User: The target is a VRR-NUC domain protein: MKESYIVKAILKHLKRVPGCFCWKEHGGMYGTAGIPDIIACIGGRFFAFEVKTERGRATKLQEATLRKILAAGGMASVVRSVADVQAVIEDALHRDKDCKGTIHKKEEIPDELDERI

The starting antibody Fv, with heavy (HC) and light (LC) chains each numbered sequentially, is: VH: EVQLQESGPSLVKPSQTLSLTCSVTGDSISRGGWSWIRKFPGNKLEYMGYISINEIIDYHPSLKSRISITRDTSKNQHYLQLSSVTTEDTATYYCANGNFSYWGEGTLVTVSA VL: DIVLTQSPATLSVTPGDSVSLSCRASQSVVLHLHWYQQKSHESPRLLIKYASKSVSGIPSRFSGSGSGTDFTLSINSVETEDFGMYFCQQSYETPYTFGGGTKLEIK

Structure prediction before any mutation:
Amino acid sequence: MKESYIVKAILKHLKRVPGCFCWKEHGGMYGTAGIPDIIACIGGRFFAFEVKTERGRATKLQEATLRKILAAGGMASVVRSVADVQAVIEDALHRDKDCKGTIHKKEEIPDELDERI
Amino acid sequence: EVQLQESGPSLVKPSQTLSLTCSVTGDSISRGGWSWIRKFPGNKLEYMGYISINEIIDYHPSLKSRISITRDTSKNQHYLQLSSVTTEDTATYYCANGNFSYWGEGTLVTVSA
Amino acid sequence: DIVLTQSPATLSVTPGDSVSLSCRASQSVVLHLHWYQQKSHESPRLLIKYASKSVSGIPSRFSGSGSGTDFTLSINSVETEDFGMYFCQQSYETPYTFGGGTKLEIK
Repeated sequence: MKESYIVKAILKHLKRVPGCFCWKEHGGMYGTAGIPDIIACIGGRFFAFEVKTERGRATKLQEATLRKILAAGGMASVVRSVADVQAVIEDALHRDKDCKGTIHKKEEIPDELDERI
Repeated sequence: EVQLQESGPSLVKPSQTLSLTCSVTGDSISRGGWSWIRKFPGNKLEYMGYISINEIIDYHPSLKSRISITRDTSKNQHYLQLSSVTTEDTATYYCANGNFSYWGEGTLVTVSA
Repeated sequence: DIVLTQSPATLSVTPGDSVSLSCRASQSVVLHLHWYQQKSHESPRLLIKYASKSVSGIPSRFSGSGSGTDFTLSINSVETEDFGMYFCQQSYETPYTFGGGTKLEIK
């Protein structure tokens, strides 16, 4: 399957995710090097997805950019399918939902962080 | 508090289909994704598959021809079916949420004639 | 598949010691490496996510470091309740994979 078809499928999926604004990055002469293929804001959180085919691998520059995004508090990963994207979204947003961590803990979630996202 | 509990037979014969249920309490399964993981004798953990909030599926490639993960949101349950089992499928089976941050208690399934 | 190799296979320590457990990936997983504890007759428990991020309810004596292919779980001042199995797990590429584990036992 070509990478462009995977990108298209992911963008179609993201447009149906509640609270998601996303676009494809095309990189330009003045753009930041190693920018992931798809950028999204979901529930107020930054997401970046580097799209690869089954055997494709991120370059060292791309890996460095993913690491910087993670260090800055965003979510970034290599993805090869819509399933990968959805798993990344669910991991990030469930983690941020709670002082409860994974909702299996006793801790109360009284903060203003919106559980209705 | 969210709790997960596996249920199903503890003994299955070779060539049969292993069917397990994960019952979830304390939250709706429609709010997240769900996974199955198994632990073989000798402490080897293997991810089996995942079903997303939108029922998008990922299966371990080695299991793809014989695994099915489904859910029923009205019962707040998700399910594992593994067909054509052999003694090599003897393991403790766990259900977990999608990012493996919380797990059920596990159920030992022995495949033996 | 990304292979995770944990070492040592067994680590015997005296309570109060500080220890480090190693996980090496067969290819870079960036920061997508997580640590779990599993005690006898219990389910795995998430300790550290994304190499170094703390998890609510986990004692602060557990910490993680590393990126790319080499990762470390550190336990500062081991307590008797800490003995058991420790697994690393990568979420960079499906199928997600686990390491073979390190057994932490009380000397």

Reply: All structures and outcomes here come from a prediction model, not from measurements.

User: HC Asn54 grazes target His13 and Gln86, while HC Glu55 makes no lasting contact. Does HC Asn54Tyr+Glu55Leu bind less or more avidly than the start?

Reply: More avidly, by prediction, so it becomes the incumbent. Tyr54 rests against target Gln86, and Leu55 finds no partner. The ring probably adds contact surface, though removing a negative charge near an acidic helix may also help.

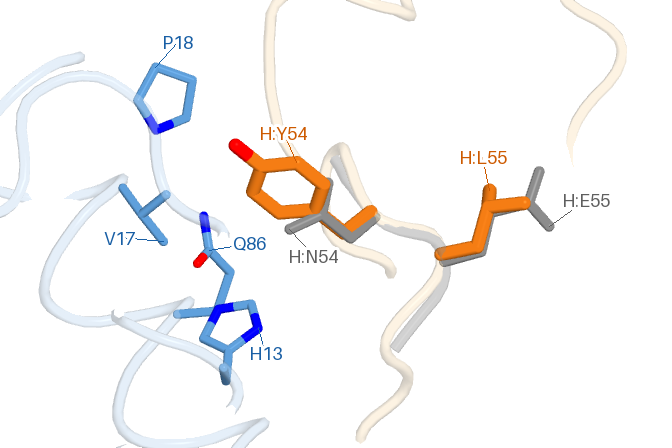
HC Asn54Tyr+Glu55Leu, old side chains gray and new ones orange, with target His13, Val17, Pro18 and Gln86 in blue. The close-ups each come from a single predicted structure, whose polar contacts are dashed; the description keeps to bonds found in a majority of the models.

User: HC Ser30 has no stable contact, and HC Ile56 lies against target Val82, Ala83 and Gln86. Does HC Ser30Thr+Ile56Leu hold on more tightly?

Reply: Seemingly yes, in the model, and both mutations carry forward. Leu56 covers the same patch, Thr30 brushes target Asp114, and LC Arg45 now meets target Cys99. Leucine may fit this largely nonpolar spot better, but neither mutation is tested alone.

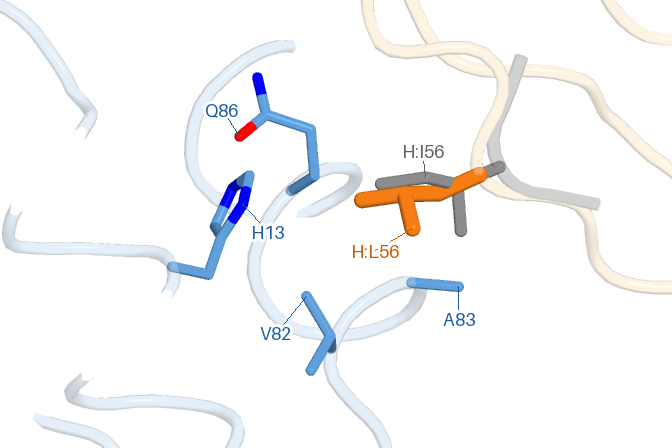
HC Ile56Leu with target Val82, Ala83 and Gln86.

User: HC Tyr54 now contacts target His13, Gln86 and Leu113; LC Val30 contacts target Glu63, Leu66 and Arg67. Does HC Tyr54Asn + LC Val30Ala bind more tightly than the incumbent?

Reply: No, it is predicted to bind far less tightly, with no reliable placement on the target. Both side chains shrink, probably sacrificing packing at two separate patches.

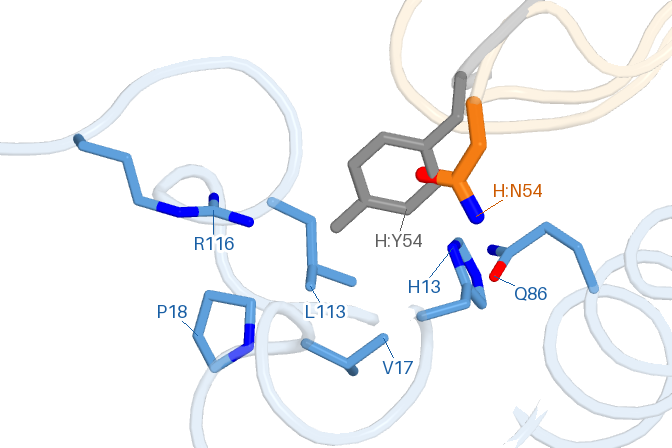
HC Tyr54Asn overlaid on the incumbent's pose, with target His13, Gln86 and Leu113.

User: HC Ile57 skims target Ala83, and LC His32 hydrogen-bonds to target Ser77 and the Ala76 backbone. State whether HC Ile57Leu + LC His32Asn is favourable or unfavourable for binding.

Reply: Strongly unfavourable in the prediction, which yields no convincing complex. Disturbing the histidine's bonds could contribute, but so could the reshaped HC side chain.

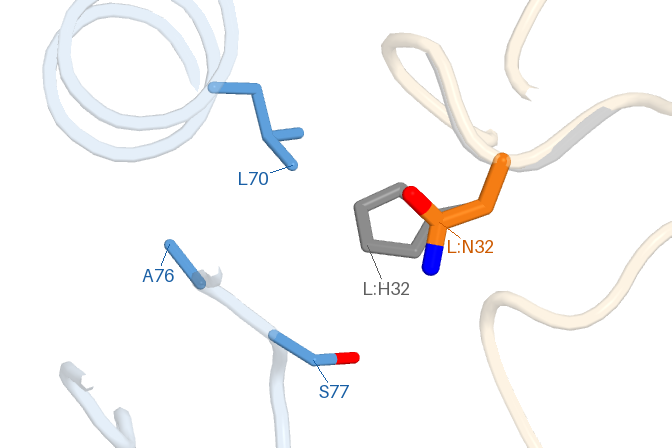
LC His32Asn overlaid on the incumbent's pose, with target Leu70, Ala76 and Ser77.

User: HC Asp58 sits near the similarly charged target Asp84, which LC Thr94 grazes, and LC Tyr92 leans on target Val78. Does HC Asp58Asn + LC Tyr92Leu+Thr94Ile make the association less stable?

Reply: No, computed stability is about the same, and the incumbent stays. Asn58 hydrogen-bonds to target Asp84, while Leu92 and Ile94 keep the old contacts. Losses elsewhere, at target Lys97 and Cys99, may offset the relief from repulsion.

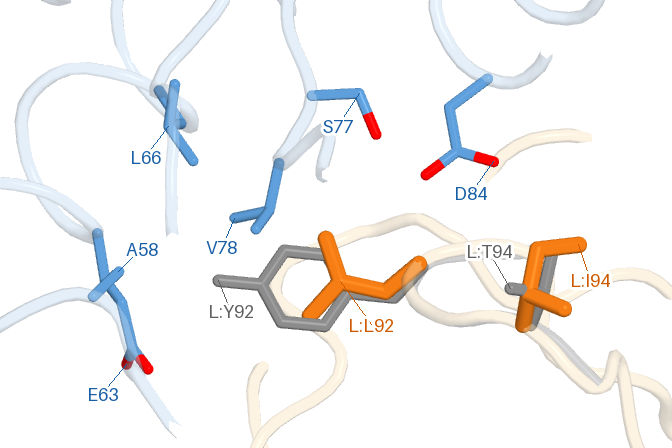
LC Tyr92Leu+Thr94Ile with target Val78 and Asp84.

User: HC Asn99 hydrogen-bonds to target Asp91 and touches target His94; HC Tyr54 covers target His13, Gln86 and Leu113. True or false: HC Tyr54Asn+Asn99Pro would cost some binding.

Reply: True, much predicted binding is lost, and no dependable pose emerges. This is the second such result with Tyr54Asn, suggesting that the ring matters.

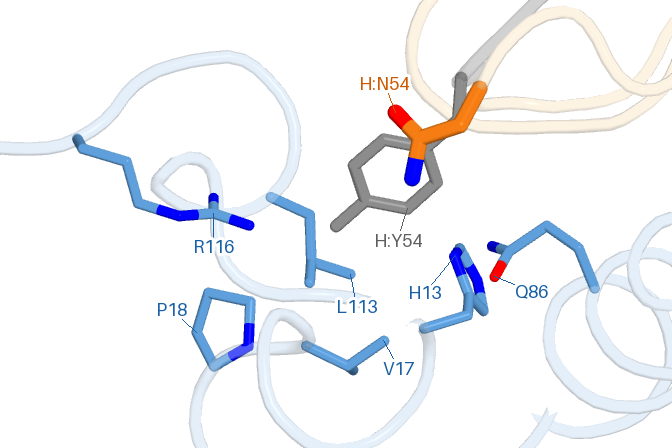
HC Tyr54Asn superimposed on the incumbent's pose, with target His13, Gln86 and Leu113.

User: HC Thr30 brushes target Asp114, and HC Asn99 engages target Asp91 and His94. Does HC Thr30Tyr+Asn99Thr bind less or more avidly?

Reply: Far less avidly, according to the model, which cannot place it with confidence. Branched threonine may distort its loop, or tyrosine may crowd the rim; there are no contacts to settle this.

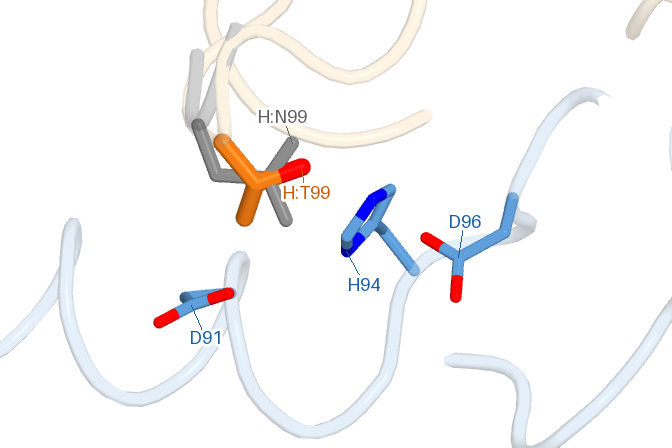
HC Asn99Thr overlaid on the incumbent's pose, with target Asp91, His94 and Asp96.

User: HC Thr30Asn+Tyr54Leu alters that light touch on target Asp114 and the ring against target His13, Gln86 and Leu113. Does this variant hold on more tightly?

Reply: Seemingly not; its modelled grip loosens. Asn30 has no lasting partner, and Leu54 keeps only target Gln86. Hydrophobicity alone apparently cannot replace the ring's reach.

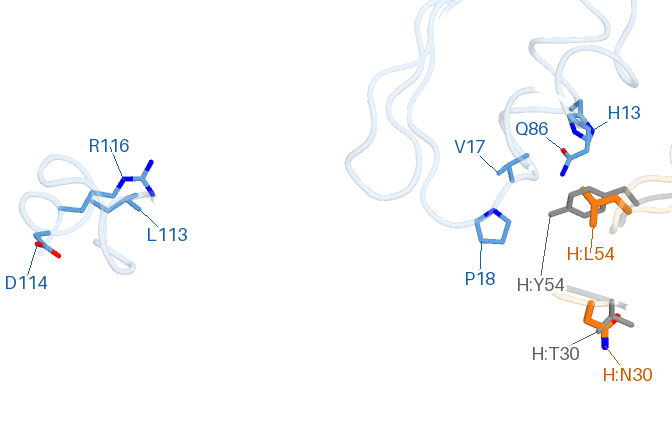
HC Thr30Asn+Tyr54Leu with target His13, Gln86, Leu113 and Asp114.

User: HC Tyr50 rests on target Ala87, HC Ile53 on target Glu90 and Leu113, and LC Val30 on target Glu63, Leu66 and Arg67. Does HC Tyr50Met+Ile53Trp + LC Val30His bind more tightly?

Reply: No, far less tightly by prediction, with no credible docking. Tryptophan and histidine may overfill sites suited to compact side chains, though the lost tyrosine could also matter.

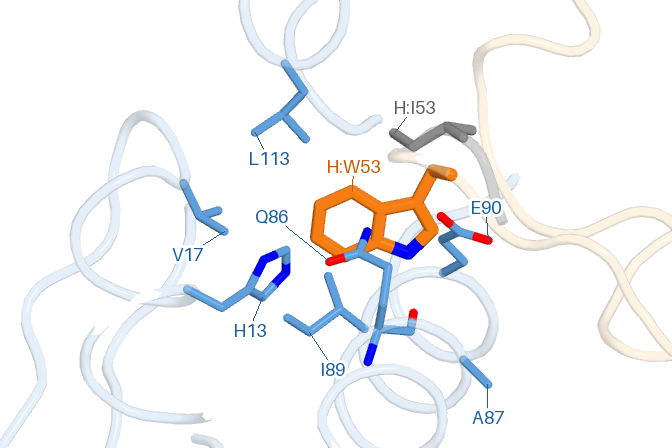
HC Ile53Trp overlaid on the incumbent's pose, with target Gln86, Glu90 and Leu113.

User: HC Leu56 covers target Val82, Ala83 and Gln86. Framework LC Lys49 forms a salt bridge with target Asp96, close to target Lys106. Is HC Leu56Gln + LC Lys49His favourable or unfavourable?

Reply: Very unfavourable, as computed. The binder shifts, Gln56 loses target Gln86, and His49 touches target Arg95 without the salt bridge. Losing a charge pair while putting an amide on a nonpolar patch is the likely cost.

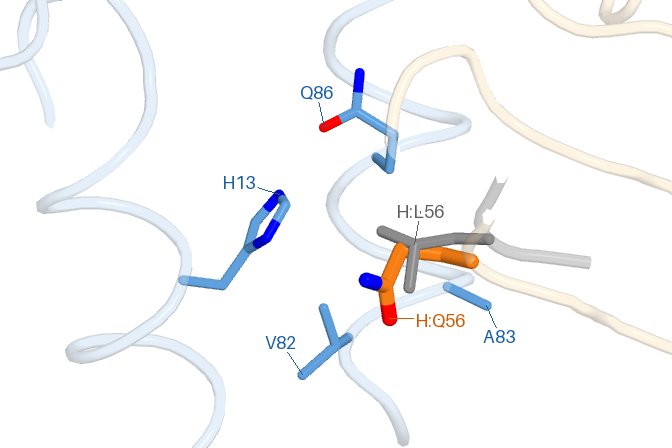
HC Leu56Gln with target Val82, Ala83 and Gln86.

User: HC Asp58 faces target Asp84, HC Asn99 engages target Asp91 and His94, and LC Tyr92 meets target Val78. Does HC Asp58Asn+Asn99Pro + LC Tyr92Leu make the association less stable?

Reply: No, predicted association becomes more stable, making this the incumbent. Asn58 hydrogen-bonds to the target's Ala83 backbone, and Leu92 keeps target Val78. Pro99 and HC Phe100 press against target Asp91, which gains a salt bridge from LC Lys49.

The other two mutations look neutral alongside LC Thr94Ile, so proline may help by stiffening its loop. Its earlier poor showing probably owes more to HC Tyr54Asn.

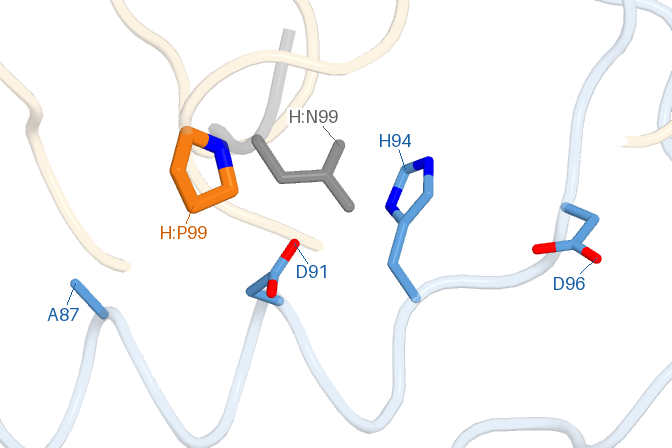
HC Asn99Pro with target Ala87, Asp91 and His94.

User: LC Ser91 and Thr94 only skim target Ser77 and Asp84, respectively. True or false: LC Ser91Leu+Thr94Tyr would cost some binding.

Reply: True, the predicted loss is large. Leu91 has no steady partner, Tyr94 merely grazes target Asp84, and the binder moves, taking HC Pro99 and Phe100 off target Asp91. Even lightly touching positions may lack room for bulk.

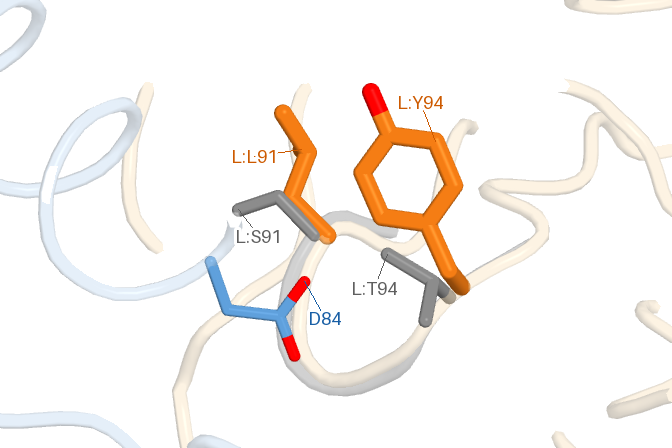
LC Ser91Leu+Thr94Tyr with target Asp84.

User: HC Phe100 lies against target Asp91, and LC Tyr96 brushes target Ala87. Does HC Phe100Val + LC Tyr96Phe bind less or more avidly?

Reply: About equally avidly in the model, so the incumbent stays. Val100 hardly reaches target Asp91 and Phe96 loses contact, but new LC contacts with target Asp98 and Cys99 may compensate.

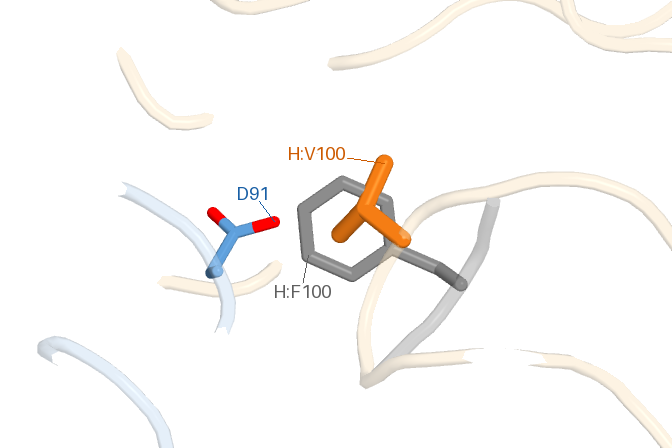
HC Phe100Val with target Asp91.

User: HC Ile53 touches target Glu90 and bonds to it through the backbone; HC Tyr54 now covers target His13, Gln86 and Ile117. Does HC Ile53Tyr+Tyr54Asp hold on more tightly?

Reply: Seemingly not; its computed grip loosens greatly. The pose shifts, although Tyr53 keeps the backbone bond and meets target Gln86. Asp54 lands near target Glu90, probably replacing aromatic packing with repulsion.

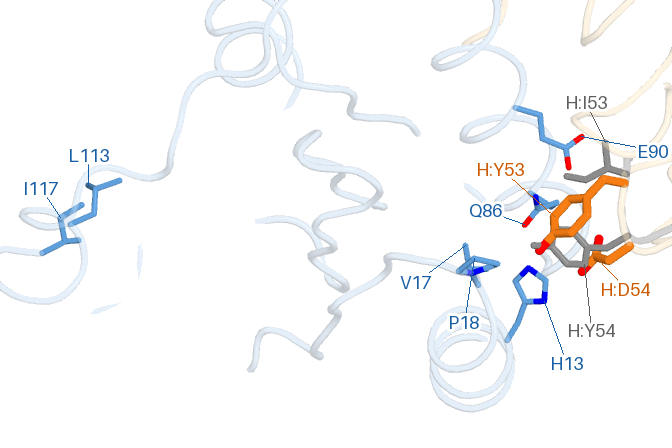
HC Ile53Tyr+Tyr54Asp with target His13, Gln86, Glu90 and Ile117.

User: HC Asp27 forms a salt bridge with target Lys97, and HC Pro99 rests on target Asp91. State whether HC Asp27Gln+Pro99Lys is favourable or unfavourable.

Reply: Highly unfavourable, by prediction. The binder docks differently, with Gln27 unpartnered and Lys99 against target Glu115 and Arg116. Losing the bridge and proline's rigidity may undo the original fit, even though lysine could in principle pair with target Asp91.

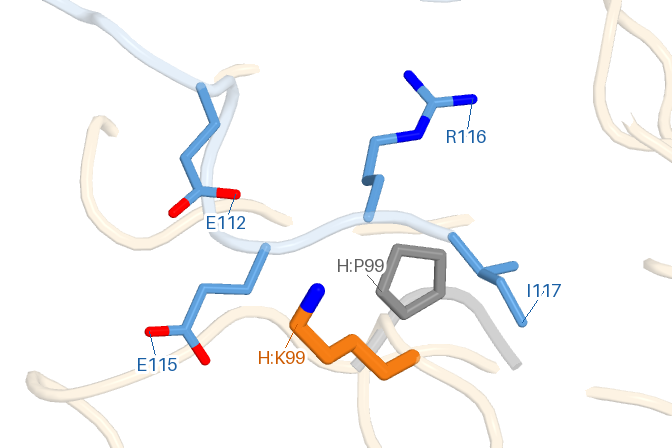
HC Pro99Lys, with the incumbent overlaid on the new pose, beside target Glu115 and Arg116.

User: HC Tyr50 touches target Ala87 and hydrogen-bonds to target Glu90; HC Phe100 contacts target Asp91. Does HC Tyr50Glu+Phe100Tyr make the association less stable?

Reply: Yes, the modelled association is less stable. Glu50 scarcely reaches target Ala87. Tyr100 stays on target Asp91, but LC Lys49 loses its bridge there. A carboxylate probably suits this acidic helix poorly.

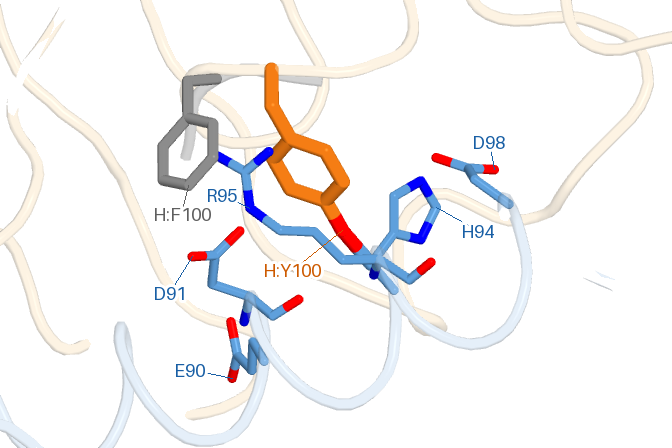
HC Phe100Tyr with target Glu90, Asp91 and His94.

User: HC Gly32 grazes target Glu90, and LC His32 bonds to target Ala76 and Ser77. True or false: HC Gly32Asn + LC His32Asn would cost some binding.

Reply: False; predicted binding is roughly retained, and the incumbent stays. In a shifted pose, HC Asn32 hydrogen-bonds to target His94, while LC Asn32 keeps the bond to target Ala76 and meets target Leu70. The histidine thus seems replaceable in some settings: either HC Asn32 compensates here, or HC Ile57Leu contributes to the earlier loss.

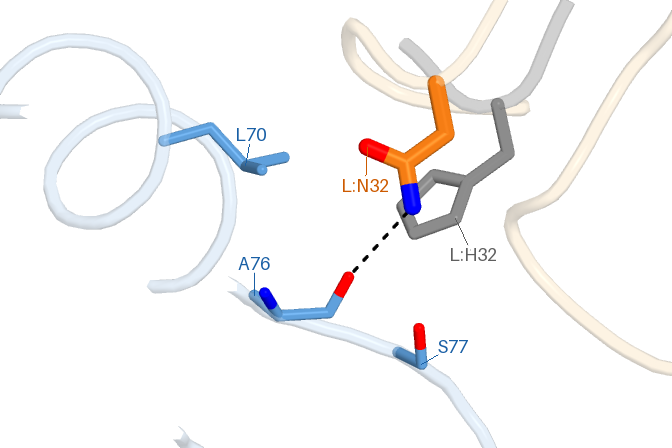
LC His32Asn with target Leu70, Ala76 and Ser77.

User: Which design is best overall?

Reply: The incumbent, carrying HC Ser30Thr+Asn54Tyr+Glu55Leu+Ile56Leu+Asp58Asn+Asn99Pro + LC Tyr92Leu. Its interface is confidently modelled, and it is predicted to bind far better than the start: VH: EVQLQESGPSLVKPSQTLSLTCSVTGDSITRGGWSWIRKFPGNKLEYMGYISIYLLINYHPSLKSRISITRDTSKNQHYLQLSSVTTEDTATYYCANGPFSYWGEGTLVTVSA VL: DIVLTQSPATLSVTPGDSVSLSCRASQSVVLHLHWYQQKSHESPRLLIKYASKSVSGIPSRFSGSGSGTDFTLSINSVETEDFGMYFCQQSLETPYTFGGGTKLEIK

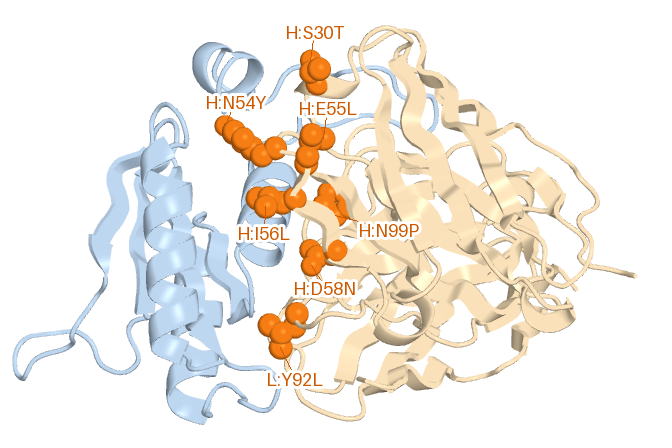
The final complex, target pale blue and binder pale orange, with side chains that differ from the start as orange spheres.

User: What does this target want from a binder?

Reply: The predictions favour mostly uncharged side chains along the target's acidic helix from Val82 to Asp91: tyrosines at HC 50 and 54, isoleucine at HC 53, leucine at HC 56, and asparagine at HC 58 together with proline at HC 99. Target Glu90 takes hydrogen bonds from HC Tyr50 and the HC backbone, while target Asp91 pairs with LC Lys49 and Tyr50.

On the neighbouring patch, they favour nonpolar LC Val30, Leu31 and Leu92 against target Leu66, Leu70 and Val78, a hydrogen-bonding residue at LC 32, and LC Glu93 opposite target Arg80.

They disfavour acids at HC 50 or 54, losing the HC 54 ring, polarity at HC 56, lysine or threonine at HC 99, and extra bulk at HC 53 or LC 91. Because every variant combines mutations, these single-position preferences remain inferences.